# Redesigning a minibinder against a DUF3783 protein, change by change

The starting design is a 63-residue minibinder with three helices, all of which touch its target, a DUF3783 domain-containing protein from Eubacteriales. Nobody has measured binding here: every structure and outcome comes from computational prediction.

Target sequence: MGMLLAYELEKGTERELKDLAAALGHQVKIVGSSNYGDPLGYVAGIAGFKKSGIRDTEGKLGSEMLVFCGLDREAMDLLLAGLRERKLQIPLKAVITPHNIQWTSRMLYQELKKEHETMTAMKKSPL

Starting binder: MSPIEEMERLLRENPKFREYVRVILKRRGLSFDPGKESVEEIVDKLLSVLLQVDDFMKENILQ

Folding the sequences together gives this model.
């Protein structure tokens, strides 16, 4: 089953996410800032990934973030439907891939934030 | 309609959504060629950047 990494969620959102994940058979790990400098693979508990030994010193990310690991297409569809049904609006979401599994949570956050800003500007353009 | 089915529908039917997806995939160094790639192949690539399209889908559902 899958693993969900939860970052800086409001407490009500965290509770609802845990209930949804349990109903779908997924684990949830609440990621604290002490691990923001560790590889995503380590944070997700994937064999072969080690703690970085480097302390992240930049503090809170500043936004809610949810990262999915080990969900196939059907599992992802059910999870996204569940988030919608419960009205859980988490602004930054990503999937762990072979491309980003070595990234830290801090690096992932910064990339998602830049992408969100780009896409927000694009939604306003005529098409 | 499930969220993934909605992505597939929007990829087939909505030029603005296709451009949105093209930009996201290009920023990640991924190809986007609907003439050569199936909608399912494009959605597999999109799942790695799912967050950025979610707000677009909600707006289109509420129309």
């Amino acid at each position: 089953m899958g693993m969900l990494l939860a970052y800086e969620l409001e407490k009500g959102t965290e509770r609802e996410l845990k209930d949804l994940a349990a109903a779908l058979g997924h684990q949830v790990k609440i990621v604290g800032s002490s691990n923001y400098g560790d590889p995503l693979g380590y944070v997700a508990g994937i064999a072969g990934f080690k703690k970085s030994g480097i302390r992240d010193t930049e503090g809170k990310l500043g936004s809610e973030m949810l990262v999915f690991c080990g969900l196939d297409r059907e599992a992802m569809d059910l999870l996204l439907a569940g988030l919608r049904e419960r009205k859980l609006q988490i602004p930054l979401k990503a999937v762990i891939t072979p491309h980003n599994i070595q990234w830290t949570s801090r690096m992932l956050y910064q990339e998602l934030k830049k992408e969100h800003e780009t896409m927000t500007a694009m939604k306003k353009s005529p098409l | 309609m499930s969220p993934i089915e909605e992505m597939e529908r929007l990829l087939r039917e909505n030029p603005k959504f296709r451009e949105y997806v093209r930009v996201i995939l290009k920023r990640r160094g991924l190809s986007f060629d609907p003439g050569k790639e199936s909608v399912e192949e494009i959605v597999d690539k999109l799942l790695s950047v799912l967050l950025q399209v979610d707000d677009f889908m909600k707006e289109n559902i509420l129309q």

On binder helix 1, P3 and I4 rest against target R73, D77, L80 and A81, while E6 and E8 form salt bridges with target R84 and R73. Helix 2 lays Y20, V23 and I24 along the target helix carrying M119 and M122, and its R27 and R28 pair with target E115. Helix 3 reaches both regions and sets L51 against the target strand around K93.

Each trial modifies the best design so far, the incumbent, and is compared with it. All changes are in the binder.

## Trial 1: D54Y

Here's my read on D54Y: probably a large gain in predicted affinity. D54, on helix 3, forms a salt bridge with target K93, whereas the tyrosine only grazes target R84. Elsewhere, binder M1 and P3 pick up target R84 and binder I4 reaches target M76, while helix 2 sheds some packing. The tyrosine's own contact hardly explains the gain, so I suspect the binder settles differently. D54Y is carried forward.

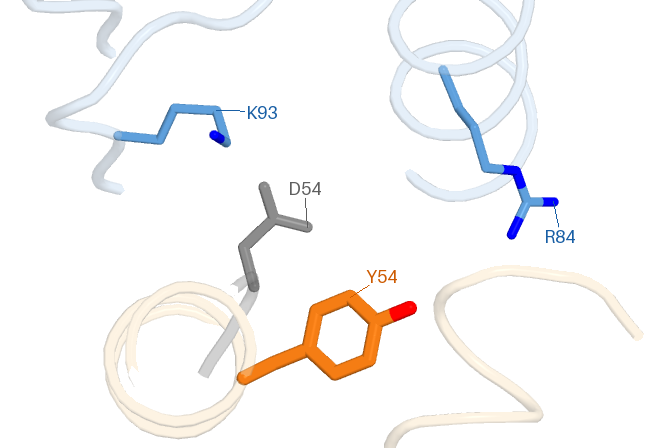
D54Y with the old side chain in gray, the new one in orange, and target R84 and K93 in blue. Only one of the repeated predictions is pictured each time, with dashes for its possible hydrogen bonds; the text goes by what most predictions agree on, which may be fewer bonds.

## Trial 2: M57F

When M57F is modeled, the complex is stabilized. Neither methionine nor phenylalanine at this helix 3 position keeps a steady contact with the target. The ring might improve the binder's internal packing, but the interface offers no explanation. M57F joins the incumbent.

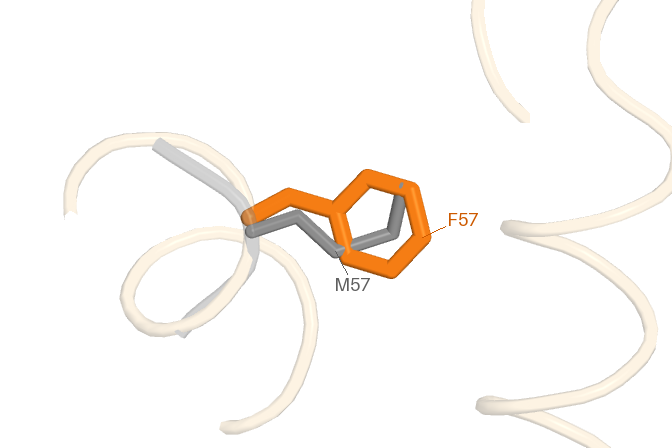
M57F, with no target residue near enough to draw.

## Trial 3: Q52R

In the Q52R variant, predicted binding is about as strong as in the incumbent. Q52, on helix 3, hydrogen-bonds to the backbone of target L112 and leans on target M119. Arginine keeps the hydrogen bond, packs against L112 and adds a salt bridge to target E115. However, binder R28 and V53 lose their packing on target E115 and M119 respectively, so gains and losses may cancel. The incumbent stays.

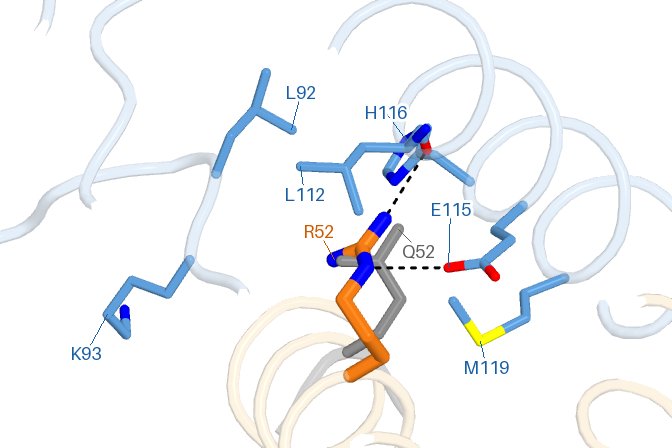
Q52R among target K93, L112, E115 and M119.

## Trial 4: L51S

When L51S is introduced, predicted binding is weakened. In the incumbent, this helix 3 leucine sits against target F68 and L80, a nonpolar patch that a small, polar serine fails to hold. Binder L50 moves in on target F68, M76 and K93, but binder I4 and L47 both lose target M76. I infer that the neighbor cannot make up for the missing leucine. L51 stays.

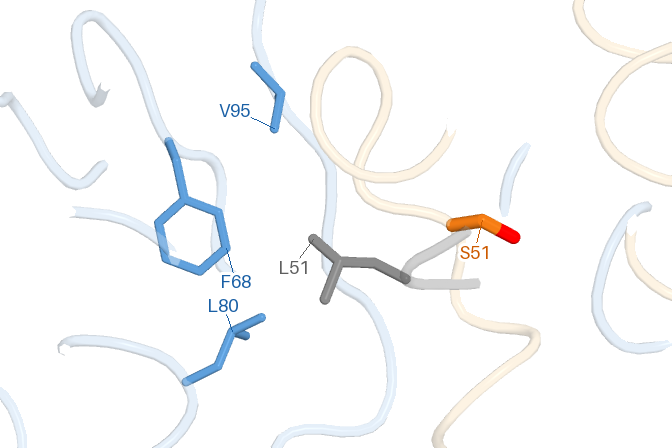
L51S beside target F68, L80 and V95.

## Trial 5: L50I

My read on L50I is a probable gain in predicted affinity. This helix 3 position has no lasting target contact with either side chain. The only addition is on helix 2, where binder I24 now meets target T118. Moving the side-chain branch could adjust how the helices fit together, though that is a guess. L50I is kept.

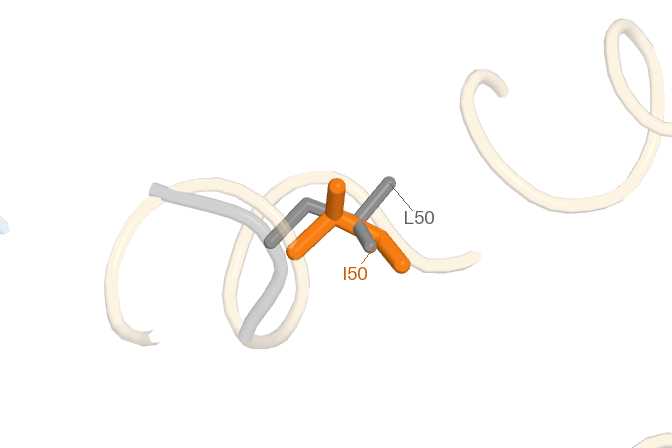
L50I, which has no target residue close enough to show.

## Trial 6: R27L

Modeling R27L leaves the complex about as stable as before. R27, on helix 2, forms a salt bridge with target E111 and lies against target T118. Leucine keeps only the packing, and binder I24 slips off T118. The bridge seems to be worth little, as is common for charge pairs exposed to water. The change is not adopted.

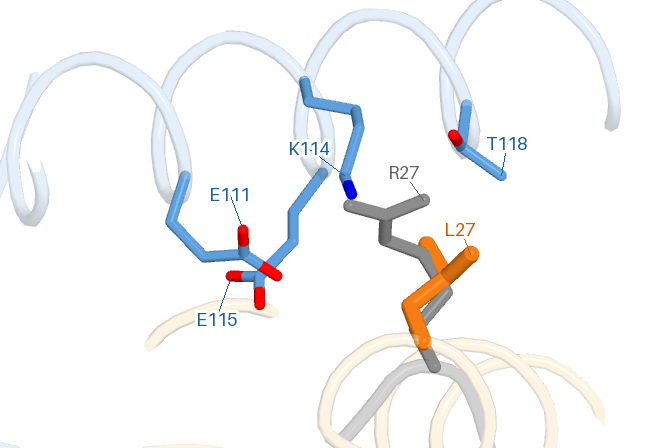
R27L near target E111, K114, E115 and T118.

## Trial 7: F56N

In the F56N variant, the predicted association is far weaker than the incumbent's. The phenylalanine on helix 3 covers target H116, M119 and T120. Asparagine still touches M119 and hydrogen-bonds to H116, but no longer reaches T120. A hydrogen bond is apparently poor payment for the surface that a broad aromatic ring buries. F56 stays.

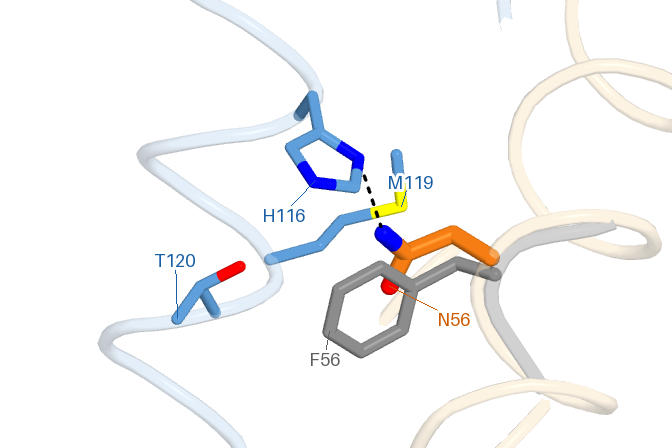
F56N against target H116, M119 and T120.

## Trial 8: R28Y/F56L

Introducing R28Y/F56L greatly weakens predicted binding. In the incumbent, R28 on helix 2 pairs with target E115, and F56 covers target H116, M119 and T120. The variant cannot be placed on the target with confidence, so there are no new contacts to interpret. Trial 7 makes me suspect the loss of the ring at 56, but neither change is isolated here. Both are dropped.

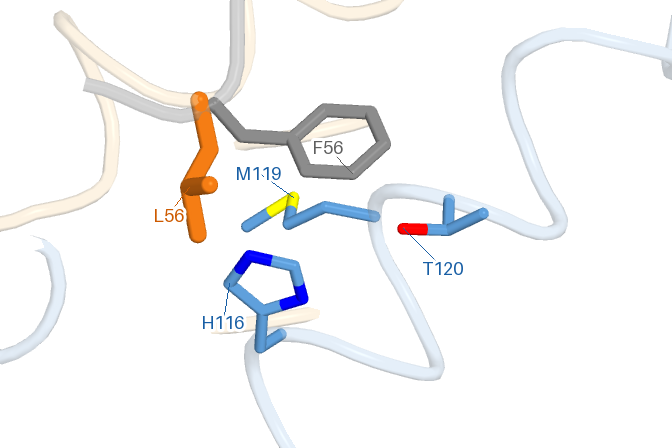
The F56L change with target H116, M119 and T120.

## Trial 9: I4S

I read I4S as a probable large loss in predicted affinity. I4, on helix 1, packs against target R73, M76 and D77, and its backbone hydrogen-bonds to D77. Serine keeps that bond and the R73 contact, and adds another hydrogen bond to D77, but gives up the packing on M76 and D77. Binder M1 and P3 also leave target R84, and binder E8 loses its bridge to target R73. Nonpolar bulk here probably seats this whole end of the binder. I4 stays.

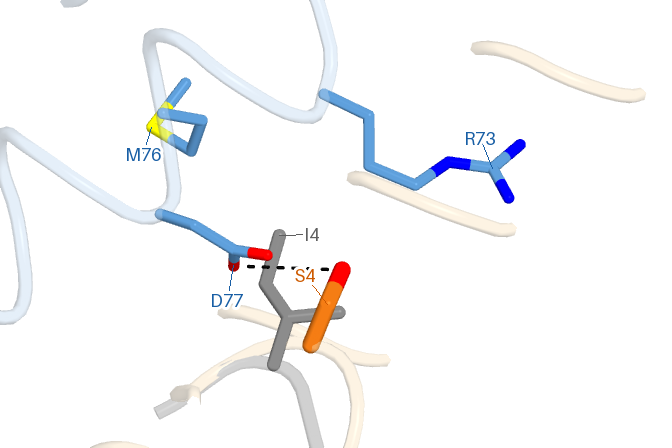
I4S next to target R73, M76 and D77.

## Trial 10: P3V/L11F

When P3V/L11F is modeled, the complex is destabilized. P3, near the start of helix 1, touches target L80, A81 and R84, while valine retains only L80. Position 11, on the same helix, has no regular target contact either way. New contacts from binder R28 to target H99, and from binder L47 and S48 to target V95, do not rescue the design. Proline may fit more snugly, or F11 may crowd the fold; this trial cannot say which. Neither is kept.

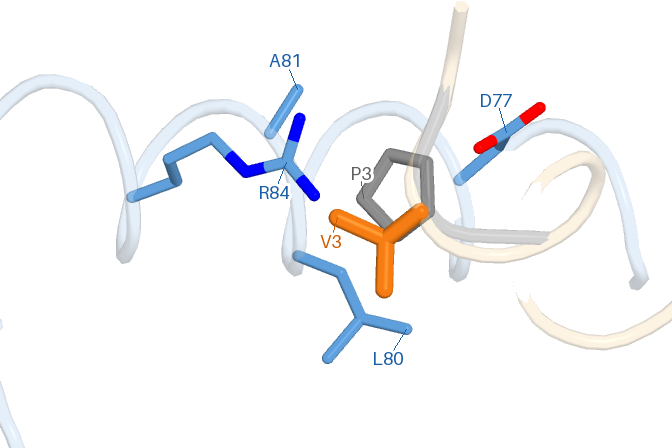
The P3V change beside target D77, L80, A81 and R84.

## Trial 11: L46Y/Q52R

The L46Y/Q52R variant is predicted to bind more strongly than the incumbent. Position 46, on helix 3, makes no steady target contact before or after. Q52 by now only brushes its neighbors, whereas arginine hydrogen-bonds to the backbone of target K93, packs along target K93, L112 and E115, and forms a salt bridge with E115. Binder R28 also gains a bridge to target E111, and binder S48 bonds to the backbone of target V95.

It is tempting to credit the arginine, but Q52R alone made no predicted difference on an earlier incumbent, and L46Y has no trial of its own. Both are carried forward.

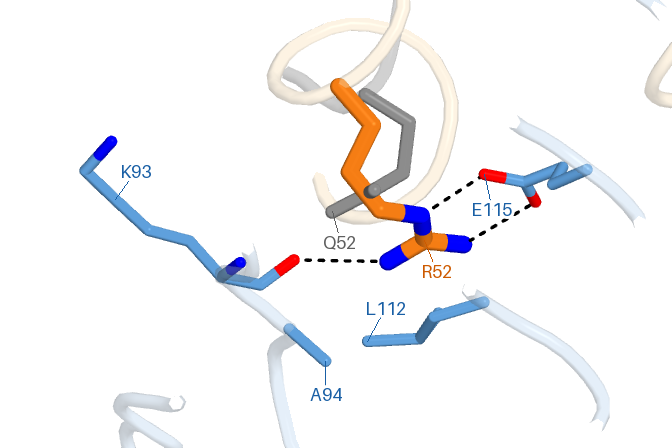
The Q52R change among target K93, A94, L112 and E115.

## Trial 12: N60S

With N60S introduced, predicted binding is essentially unchanged. Asparagine and serine, late in helix 3, both rest against target K123 and hydrogen-bond to it through the binder's backbone. That bond needs no particular side chain, which likely explains the tolerance. The incumbent stays.

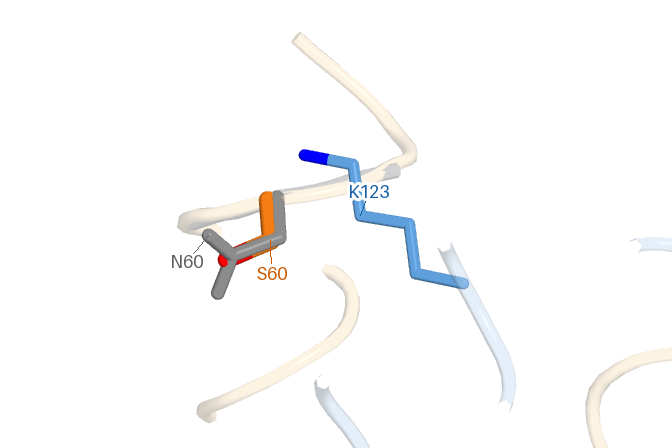
N60S next to target K123.

## Trial 13: V23H/R52M

My read on V23H/R52M is that predicted affinity probably falls. On helix 2, histidine touches target M122 just as valine does. Methionine at 52 packs against target E115, H116 and M119, but cannot supply arginine's salt bridge to E115 or its bond to the target K93 backbone. Binder R27 takes up a bridge to E115, while binder R28 loses target E111 and binder F56 loses target H116. Position 52 looks the likelier cause, though V23H may contribute. Both are dropped.

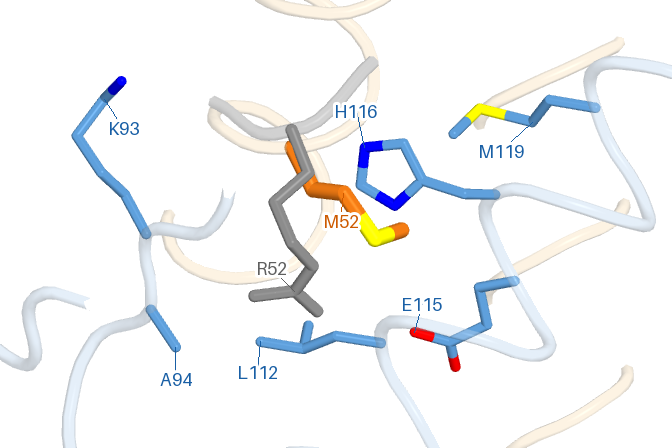
The R52M change with target K93, L112, E115, H116 and M119.

## Trial 14: I4L

When I4L is modeled, the complex is about equally stable. Leucine keeps the packing on target R73 and D77 and the backbone bond to D77, but misses target M76. Binder R28 gains a hydrogen bond to target H99. Set beside I4S, this suggests that a sizable aliphatic side chain matters more than the M76 contact itself. The incumbent keeps I4.

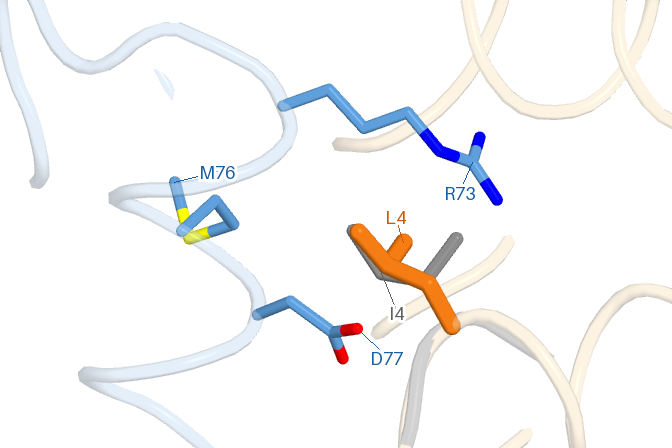
I4L beside target R73, M76 and D77.

## Trial 15: R27T

The R27T variant is expected to hold the target about as well as the incumbent does. Threonine gives up both the salt bridge to target E111 and the packing on target T118, and binder R28 lets go of E111 too. Together with R27L, this suggests that neither position 27 nor pairing with E111 carries much weight. R27 stays.

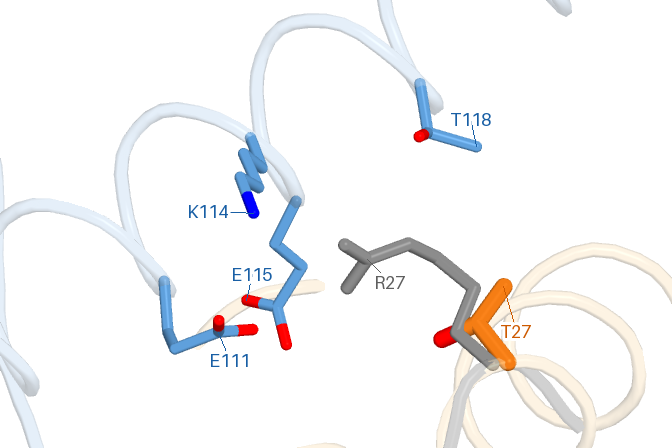
R27T near target E111, K114, E115 and T118.

## Trial 16: L47F

Introducing L47F leaves predicted binding much the same. L47, on helix 3, touches target M76, and the larger ring extends to target V95 as well. Binder R28 swaps its bridge with target E111 for packing on target H99. There seems to be room for either hydrophobic side chain, with no reward for extra size. L47F is not adopted.

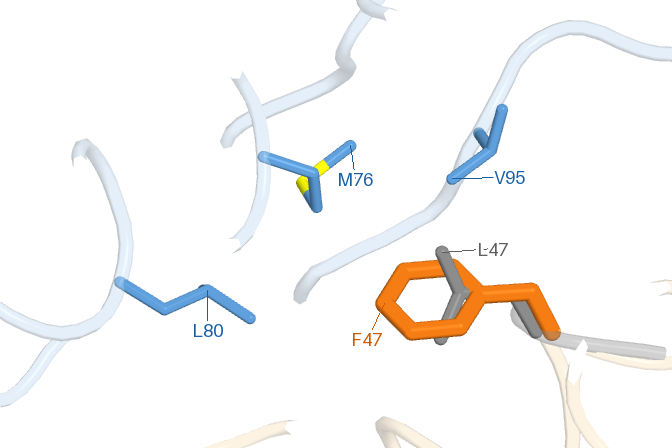
L47F among target M76, L80 and V95.

## Trial 17: V49Y

For V49Y, my read is probably no real difference in predicted affinity. Valine and tyrosine at this helix 3 position both just skim target E115, and the only new contact is from binder R27 to target K114. The ring presumably finds little to bury itself against. The incumbent stays.

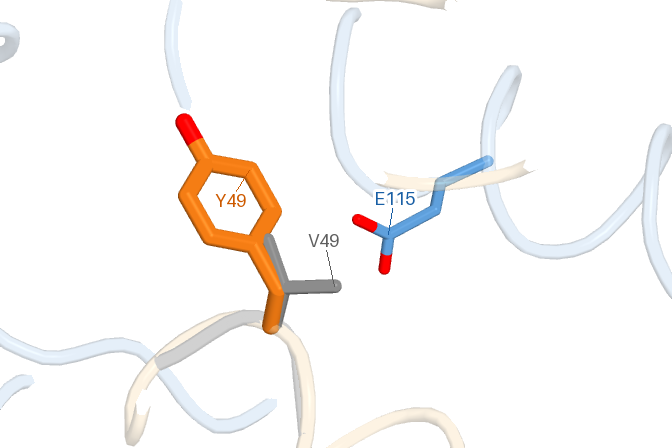
V49Y with target E115.

## Trial 18: I24L/R28Q

Modeling I24L/R28Q leaves the complex essentially unaffected. Leucine at 24 covers the same target residues as isoleucine: E115, T118 and M119. Glutamine at 28 trades arginine's packing on target W103 and bridge to target E111 for a hydrogen bond with target H99. Unless the two effects offset each other, helix 2 does not need a charge at 28. Neither change is kept.

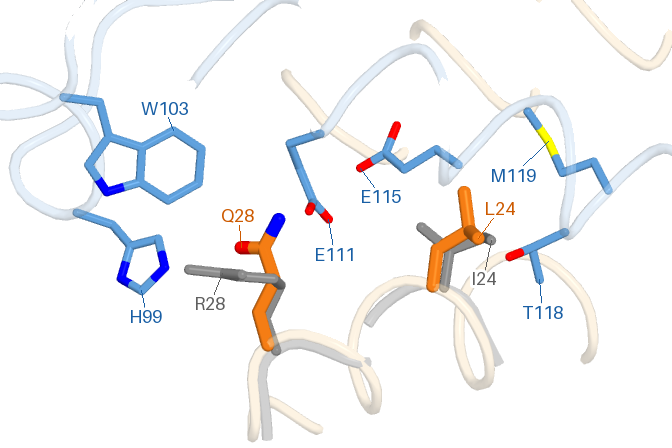
I24L/R28Q with target H99, W103, E111, E115, T118 and M119.

## Trial 19: R52K

In the R52K variant, predicted binding is weaker than in the incumbent. Lysine hydrogen-bonds to the backbone of target L112 and packs on target L112, E115 and M119. Despite keeping the charge, it makes neither the salt bridge to E115 nor the bond to the target K93 backbone, and binder R28 loses target E111. Arginine's broad guanidinium group can probably serve both partners at once in this setting, which also fits the methionine result. R52 stays.

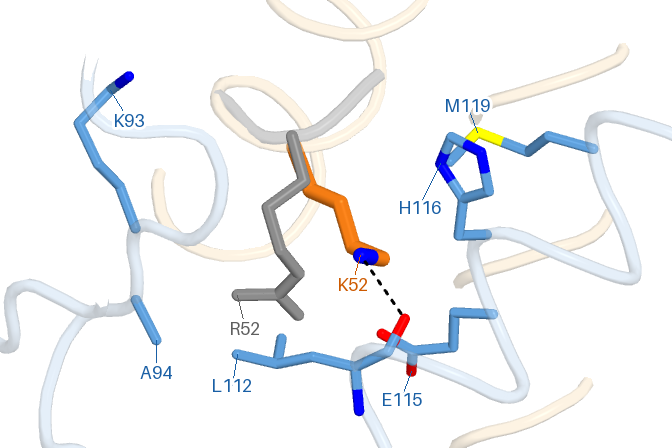
R52K among target K93, L112, E115, H116 and M119.

## The resulting design

The best design overall is the incumbent from trial 11, carrying L46Y/L50I/Q52R/D54Y/M57F. It is predicted to bind far better than the start, and its modeled interface is confident. Of the five changed residues, only R52 makes substantial target contact, so the others may act through the binder's shape.

Final binder: MSPIEEMERLLRENPKFREYVRVILKRRGLSFDPGKESVEEIVDKYLSVILRVYDFFKENILQ

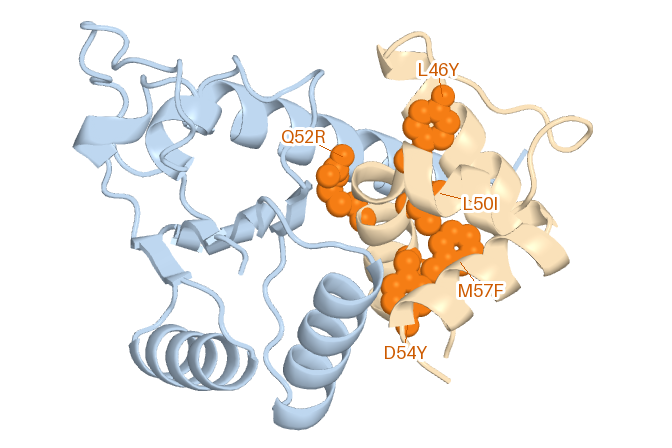
The whole final complex, with the target in pale blue, the binder in pale orange and the side chains that differ from the start as orange spheres.

## What this target wants from a binder

The predictions favor nonpolar anchors at three binder positions: isoleucine or leucine at 4 against target R73 and D77, leucine at 51 by target L80, and phenylalanine at 56 over target H116, M119 and T120. At 52 they favor arginine, alongside Y46, linking target E115 to the backbone of target K93. Tyrosine at 54, isoleucine at 50 and phenylalanine at 57 are also favored, for reasons the contacts leave unclear. Binder P3 is prudent to keep, although it was changed only as part of a pair.

Binder positions 27, 47, 49 and 60, and probably 24 and 28, accept some substitutions with no predicted gain or loss, and salt bridges to target E111 appear dispensable. Above all, the predictions argue against replacing an anchor with a small polar residue, even one that adds a hydrogen bond, and against treating lysine as a stand-in for arginine at 52.